A minibinder for a PqqD family chaperone

A phenylalanine on one of the target's helices marked the binding site, with leucines and charged residues nearby and the open edge of a β-strand alongside. The target was a PqqD family chaperone of lasso peptide biosynthesis from Exiguobacterium, and its partner was a minibinder of 75 residues. Every structure and binding outcome described here was computed, not measured.

Target sequence: MMETLKANRKFLRKEDILASEMDGELVMMSVTQGKYFSIGQSGVAIWGLLDQERTITELVHLLQERYEVDEETCRTEVTRFIELLVQKELVEVK

Starting binder: MSALEKLREKAIKVTKFILRELGYKNFTVDYDDDDPNFFLITAVDDDGEEVVAEVELPGVNSPFNLIVIDIKPIN

In the starting model, the binder's fourth strand paired with the target backbone at Y36, S38 and G40, while its first helix lay against target M22, E25, V27 and Y36. A script made replacements in the best binder so far, called the reference, which was initially the starting sequence. All replacements refer to binder positions.

The first design carried F64V+I67R. Binder F64 had nestled among target S42, G43, I46, E77 and F81, and I67 had rested on target S38. Predicted affinity fell steeply. Valine reached only G43 and F81, while arginine kept the strand pairing and formed a salt bridge with target E25. An underfilled pocket probably cost more than the ion pair returned, although either replacement could have contributed.

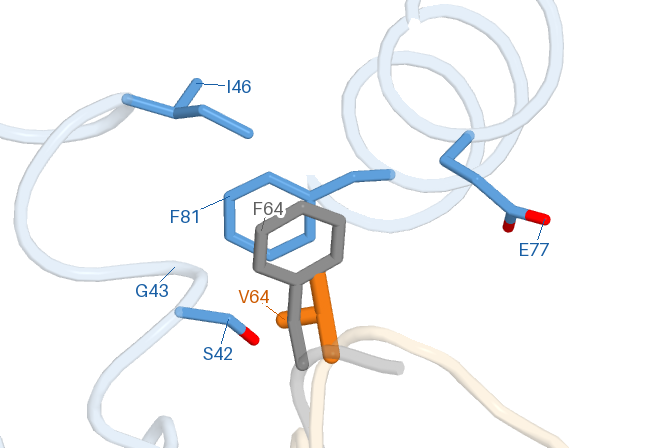
F64V is shown with the old side chain in gray, the new one in orange, and target S42, G43, I46, E77 and F81 in blue. Only one of the repeated predictions is pictured each time, with dashes for its possible hydrogen bonds; the text counts only contacts that most of the models share.

P63N+D70R altered a loop proline that touched target E77 and an aspartate beside target K35. This design was predicted to bind worse. The asparagine made a hydrogen bond to E77, but the arginine brought a positive charge close to K35, making repulsion a plausible cause.

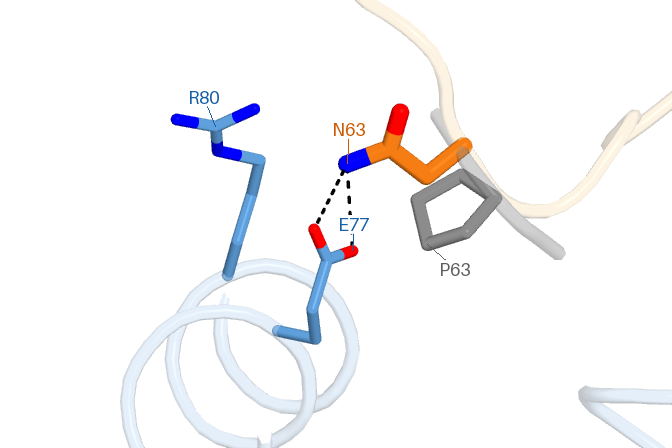
P63N is shown beside target E77 and R80.

A3S+V14I changed the first helix, where A3 had no lasting target contact and V14 leaned on target M22. Predicted binding was essentially unchanged, and the reference was kept. Isoleucine extended to target E25 and S38, but extra hydrocarbon against these polar residues may have been worth little.

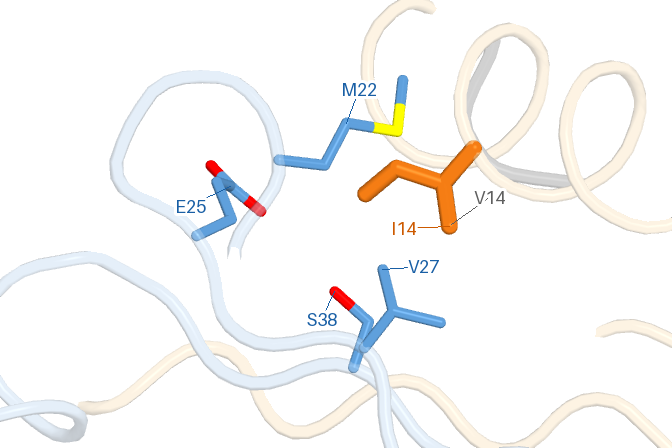
V14I is shown among target M22, E25, V27 and S38.

V14K+I67L replaced the same valine by target M22 and the isoleucine over target S38. The pair was computed to be unfavorable. Lysine gained a salt bridge to target E25 and a hydrogen bond to S38, and leucine preserved the old contacts. The contacts did not explain the loss, though stripping water from lysine or giving up a strand-favoring isoleucine might have.

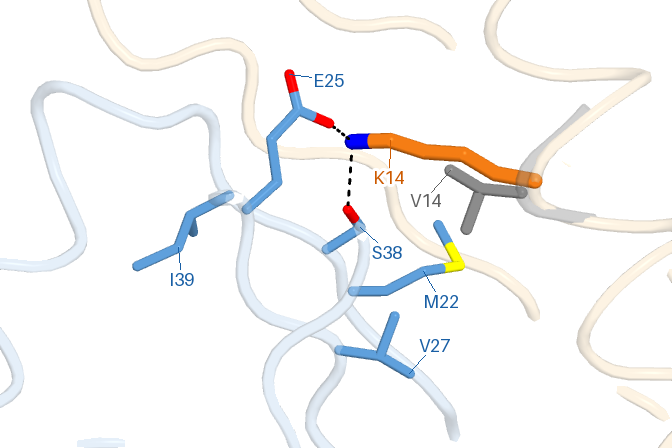
V14K is shown with target M22, E25, V27, S38 and I39.

F64V+I69Y changed the ring in the pocket by target F81 and an isoleucine paired with target Y36. It was predicted to weaken binding. The new tyrosine spread over target Y36, F37 and S38, hydrogen bonding to the last, but binder L66 and I67 lost their packing against F37 and S38. Valine touched only F81. Poor pocket filling again seemed likely, perhaps compounded by crowding along the strand.

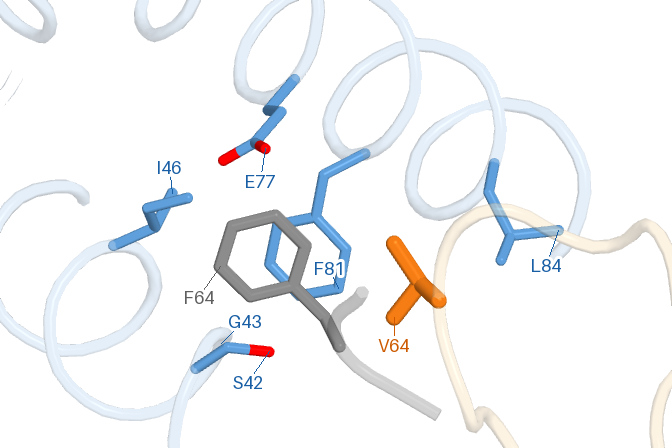
F64V is shown with target S42, G43, I46, E77, F81 and L84.

P63K+V68S replaced the proline by target E77 and a valine lying against target F37 and K88. Predicted affinity rose sharply, and this design became the reference. K63 made hydrogen bonds involving backbone atoms with target S42 and E77, and serine retained the F37 contact. The backbone bond to target G40 passed from binder F64 to N65, while binder L66 left target I39 and reached L85 and L90. A freer loop and a smaller strand residue may together have let the strand settle more comfortably.

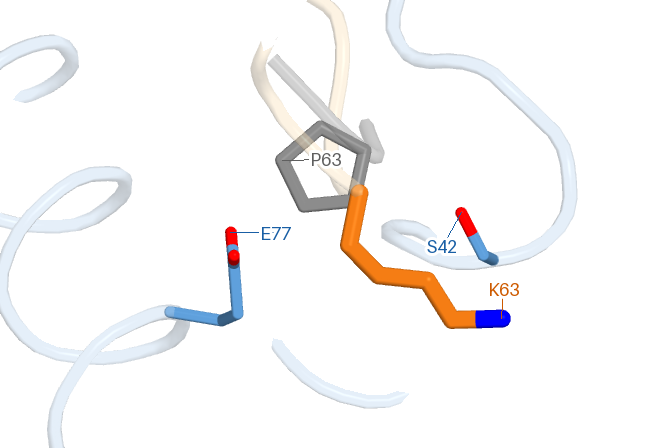
P63K is shown next to target S42 and E77.

On this new reference, N26D+K63P changed a loop asparagine with no regular target partner and the lysine bonded to target S42 and E77. The result was predicted to bind worse. Proline kept the S42 bond but lost E77, and the bond to target G40 returned to binder F64. This partial reversal suggested that proline constrained the approach to the strand.

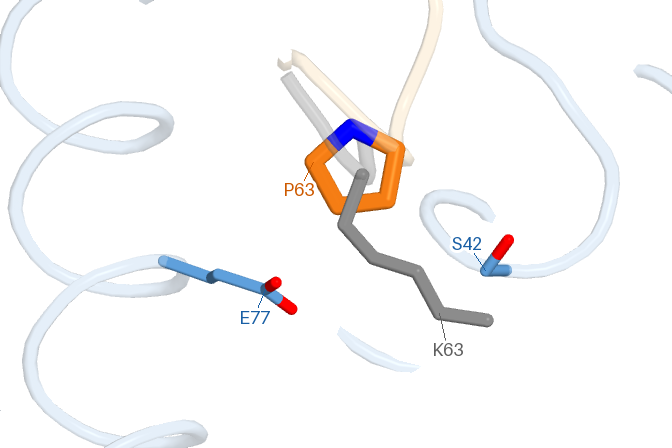
K63P is shown beside target S42 and E77.

F17W+I67W put tryptophans where phenylalanine had touched target M22 and isoleucine had touched target S38. The combination was computed to be strongly unfavorable. W17 reached target V27 and W67 hydrogen bonded to target E25, yet the binder lost its links from E56 to K88, K63 to S42 and N65 to G40. The large rings may have nudged it out of position.

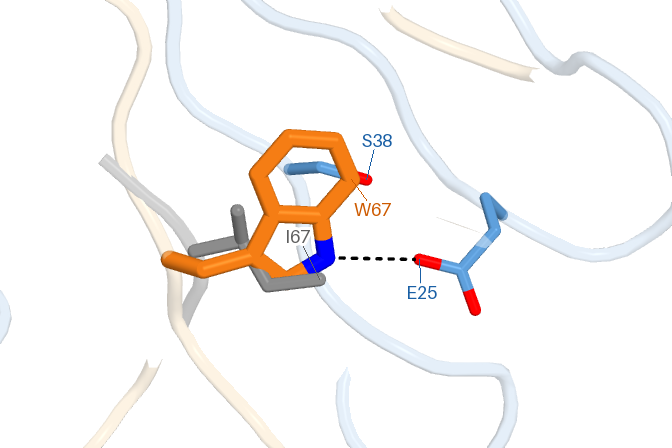
I67W is shown with target E25 and S38.

L66F+I69S replaced a leucine surrounded by target F37, L84, L85, K88 and L90, along with the isoleucine on target Y36. Predicted affinity fell far below that of the reference. The binder could not be placed reliably, so no new contacts could be assigned. Crowding at position 66 and lost nonpolar packing at 69 were only possibilities.

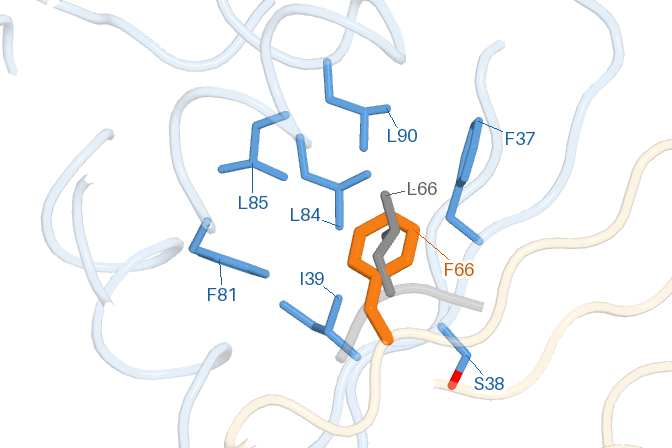
L66F is shown among target F37, I39, F81, L84, L85 and L90.

V14I+K63Q changed the valine near target M22 and the lysine at target S42 and E77. Predicted affinity held about level, leaving the reference in place. Isoleucine lay against target S38, and glutamine touched E77 without the earlier hydrogen bonds. Apparently neither those bonds nor a positive charge at position 63 was essential.

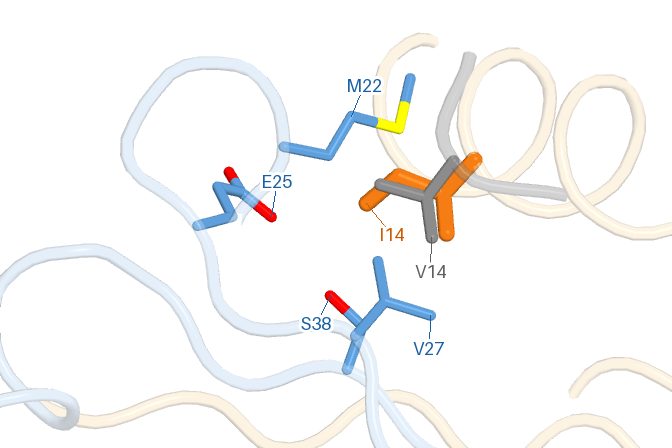
V14I is shown near target M22, E25, V27 and S38.

L22F+F64K replaced a helix leucine touching target Y36 and the phenylalanine enclosed by target residues including I46, V78 and F81. This design was predicted to bind much worse. F22 still met Y36, while K64 formed a salt bridge with target E77 but lost G43 and V78. The ion pair probably could not repay the cost of placing a charge in a largely nonpolar pocket.

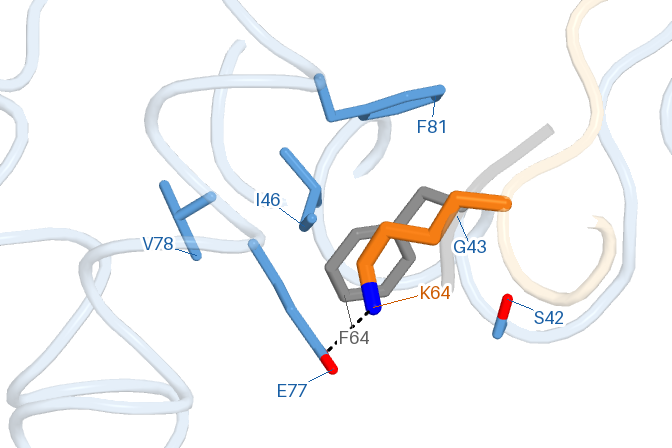
F64K is shown amid target S42, G43, I46, E77, V78 and F81.

S68F+D70G changed the serine against target F37 and the aspartate against target K35. It was predicted to weaken binding greatly. Phenylalanine reached target K88, whose salt bridge to binder E56 disappeared, and glycine made no persistent contact. Bulk at position 68 may have shifted the strand, and glycine's flexibility may have destabilized it.

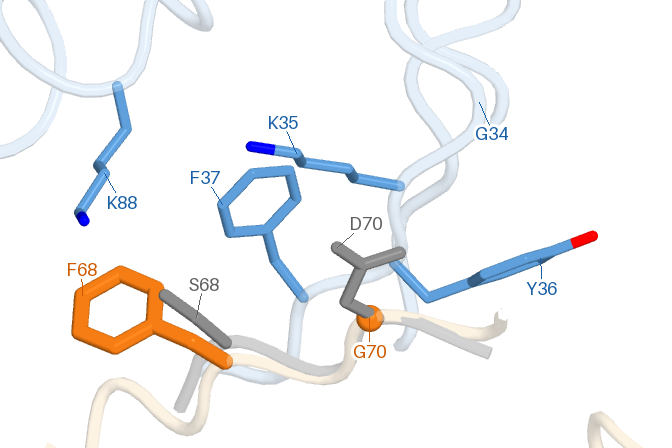
S68F+D70G is shown with target K35, Y36, F37 and K88.

In L22A+I67L, the outgoing leucine had rested on target Y36 and the outgoing isoleucine on target S38. A large fall in predicted affinity followed. Alanine no longer reached the target, and although L67 maintained the strand pairing, binder L66 slipped away from target L85 and L90. Uncovering Y36 was a plausible cost, but its effect could not be separated from that of I67L.

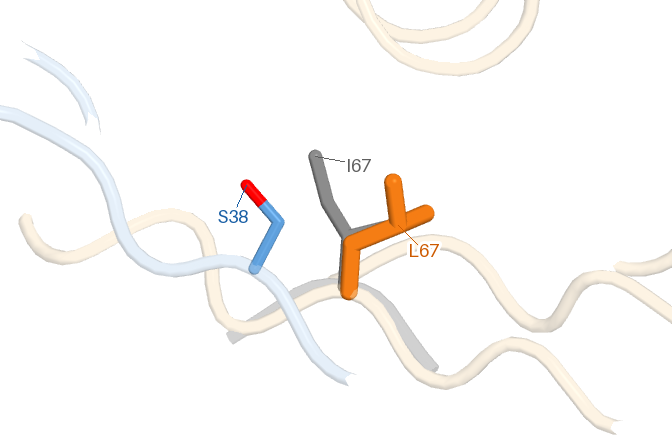
I67L is shown against target S38.

V14S+N65E replaced the valine by target M22 and the asparagine whose backbone bonded to target G40. The pair was computed to be unfavorable. Serine only grazed the target, while glutamate lost the G40 bond and sat near the negative charge of target E25. Reduced packing and charge repulsion could both have played a part.

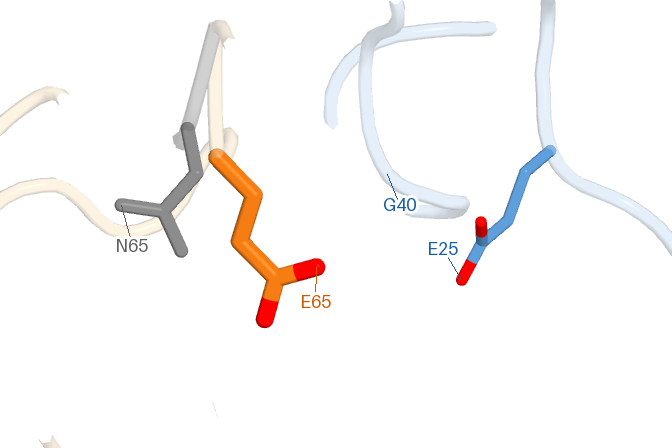
N65E is shown with target E25 and G40.

L7M+K63P changed a helix leucine that had no consistent target contact and the lysine bonded to target S42 and E77. This binder was predicted to bind far worse. Methionine also stayed off the interface, while proline moved against target R80 and F81, and binder L66 lost target L85 and L90. A second loss with proline, again paired with a noncontacting replacement, strengthened the inference that it suited this loop poorly.

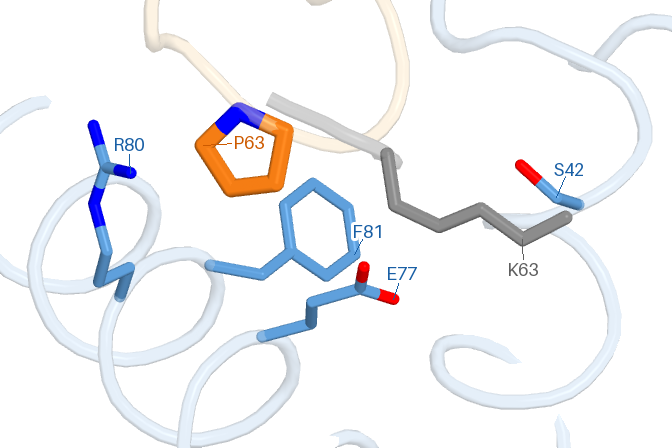
K63P is shown with target S42, E77, R80 and F81.

E56F+F64Y replaced the glutamate bridging to target K88 and the pocket phenylalanine by target F81. Predicted binding scarcely moved, and neither replacement was retained. Tyrosine matched the old ring's contacts, and F56 found no stable partner. The pocket seemed to tolerate a hydroxyl group, and the salt bridge appeared dispensable.

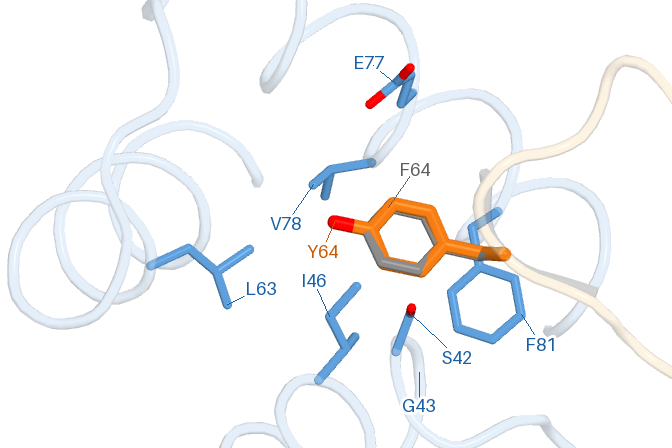
F64Y is shown among target S42, G43, I46, E77, V78 and F81.

P58F+F64L changed a third-strand proline without a lasting target contact and the phenylalanine lodged by target I46, V78 and F81. The design was predicted to bind better and became the reference. F58 lay against target L84 and K88, and binder V60 gained contact with target E77 and R80. Leucine still touched target S42, I46, E77 and F81. The broader packing on the target helix probably outweighed the lost polar links to K88, S42 and G40.

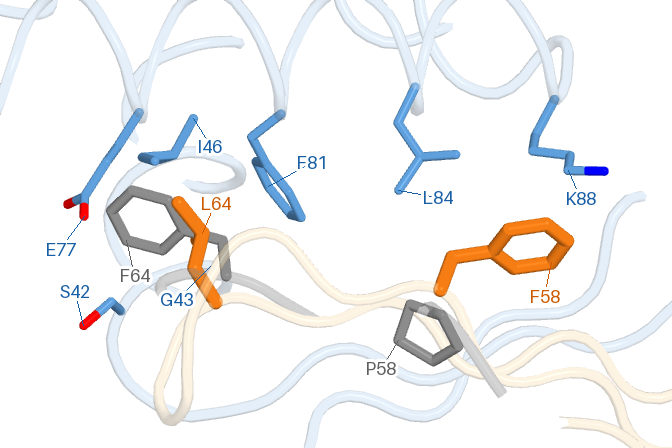
P58F+F64L is shown with target S42, I46, E77, F81, L84 and K88.

I67Y+S68W then replaced neighboring strand residues that touched target S38 and F37, respectively. Predicted affinity fell. Tyrosine kept the S38 contacts and tryptophan spread across target Q33, K35, F37, K88 and L90, but binder V60 lost target E77 and R80, and binder V14 lost S38. Accommodating the rings may have disturbed packing elsewhere.

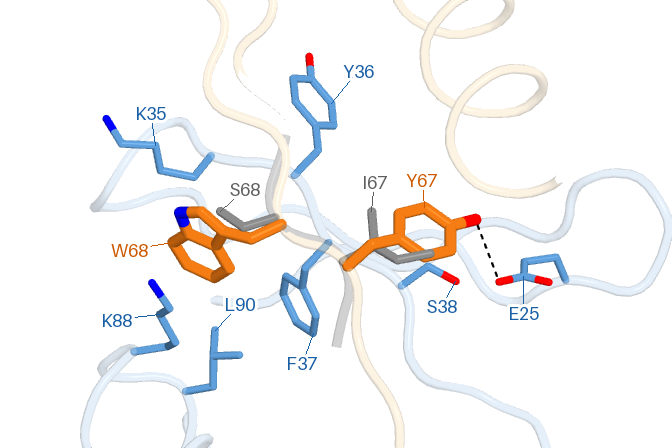
I67Y+S68W is shown with target K35, F37, S38, K88 and L90.

F58Y+L64F changed the ring on target L84 and K88 and the leucine in the pocket by target F81. The combination was computed to be roughly neutral, so the reference stood. Tyrosine added a hydrogen bond to K88 and phenylalanine reached target V78, while binder V60 lost target E77, R80 and F81. These gains and losses may have cancelled.

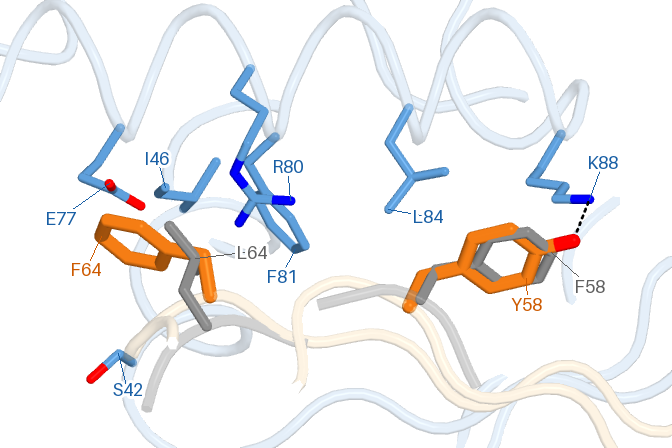
F58Y+L64F is shown with target I46, E77, R80, F81, L84 and K88.

The best design overall carried P58F+P63K+F64L+V68S and was predicted to bind far better than the starting binder, with a confidently modelled interface.

Final binder: MSALEKLREKAIKVTKFILRELGYKNFTVDYDDDDPNFFLITAVDDDGEEVVAEVELFGVNSKLNLISIDIKPIN

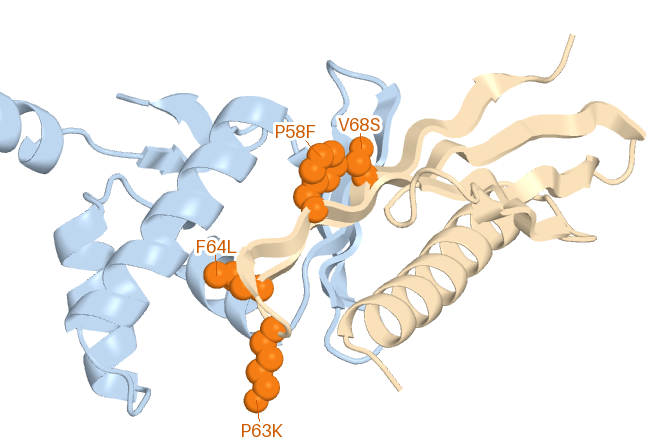
The final complex is shown with the target in pale blue, the binder in pale orange, and side chains that differ from the start as orange spheres.

The predictions favored a binder that paired its strand with target S38 and Y36 through I67 and I69, and covered the adjoining helical surface with nonpolar side chains. Binder position 64 suited leucine, phenylalanine or tyrosine in the pocket by target F81, whereas designs with valine or lysine there fared worse. Binder L66 filled the space by target F37, L84 and L85, and an aromatic residue at 58 extended the interface over target L84 and K88. On the binder's helix, valine or isoleucine suited position 14, while F17, I18 and L22 covered target M22, V27 and Y36.

The predictions also favored lysine or glutamine over proline at binder position 63, a small serine at 68, and the original isoleucine at 67. Because replacements came in pairs, these individual preferences remained inferences. The features to avoid appeared to be large rings at binder positions 66 to 69, glycine within the strand, a negative charge near target E25 and a positive charge near target K35. New salt bridges did not rescue designs that disturbed the fit of the strand or its nonpolar packing.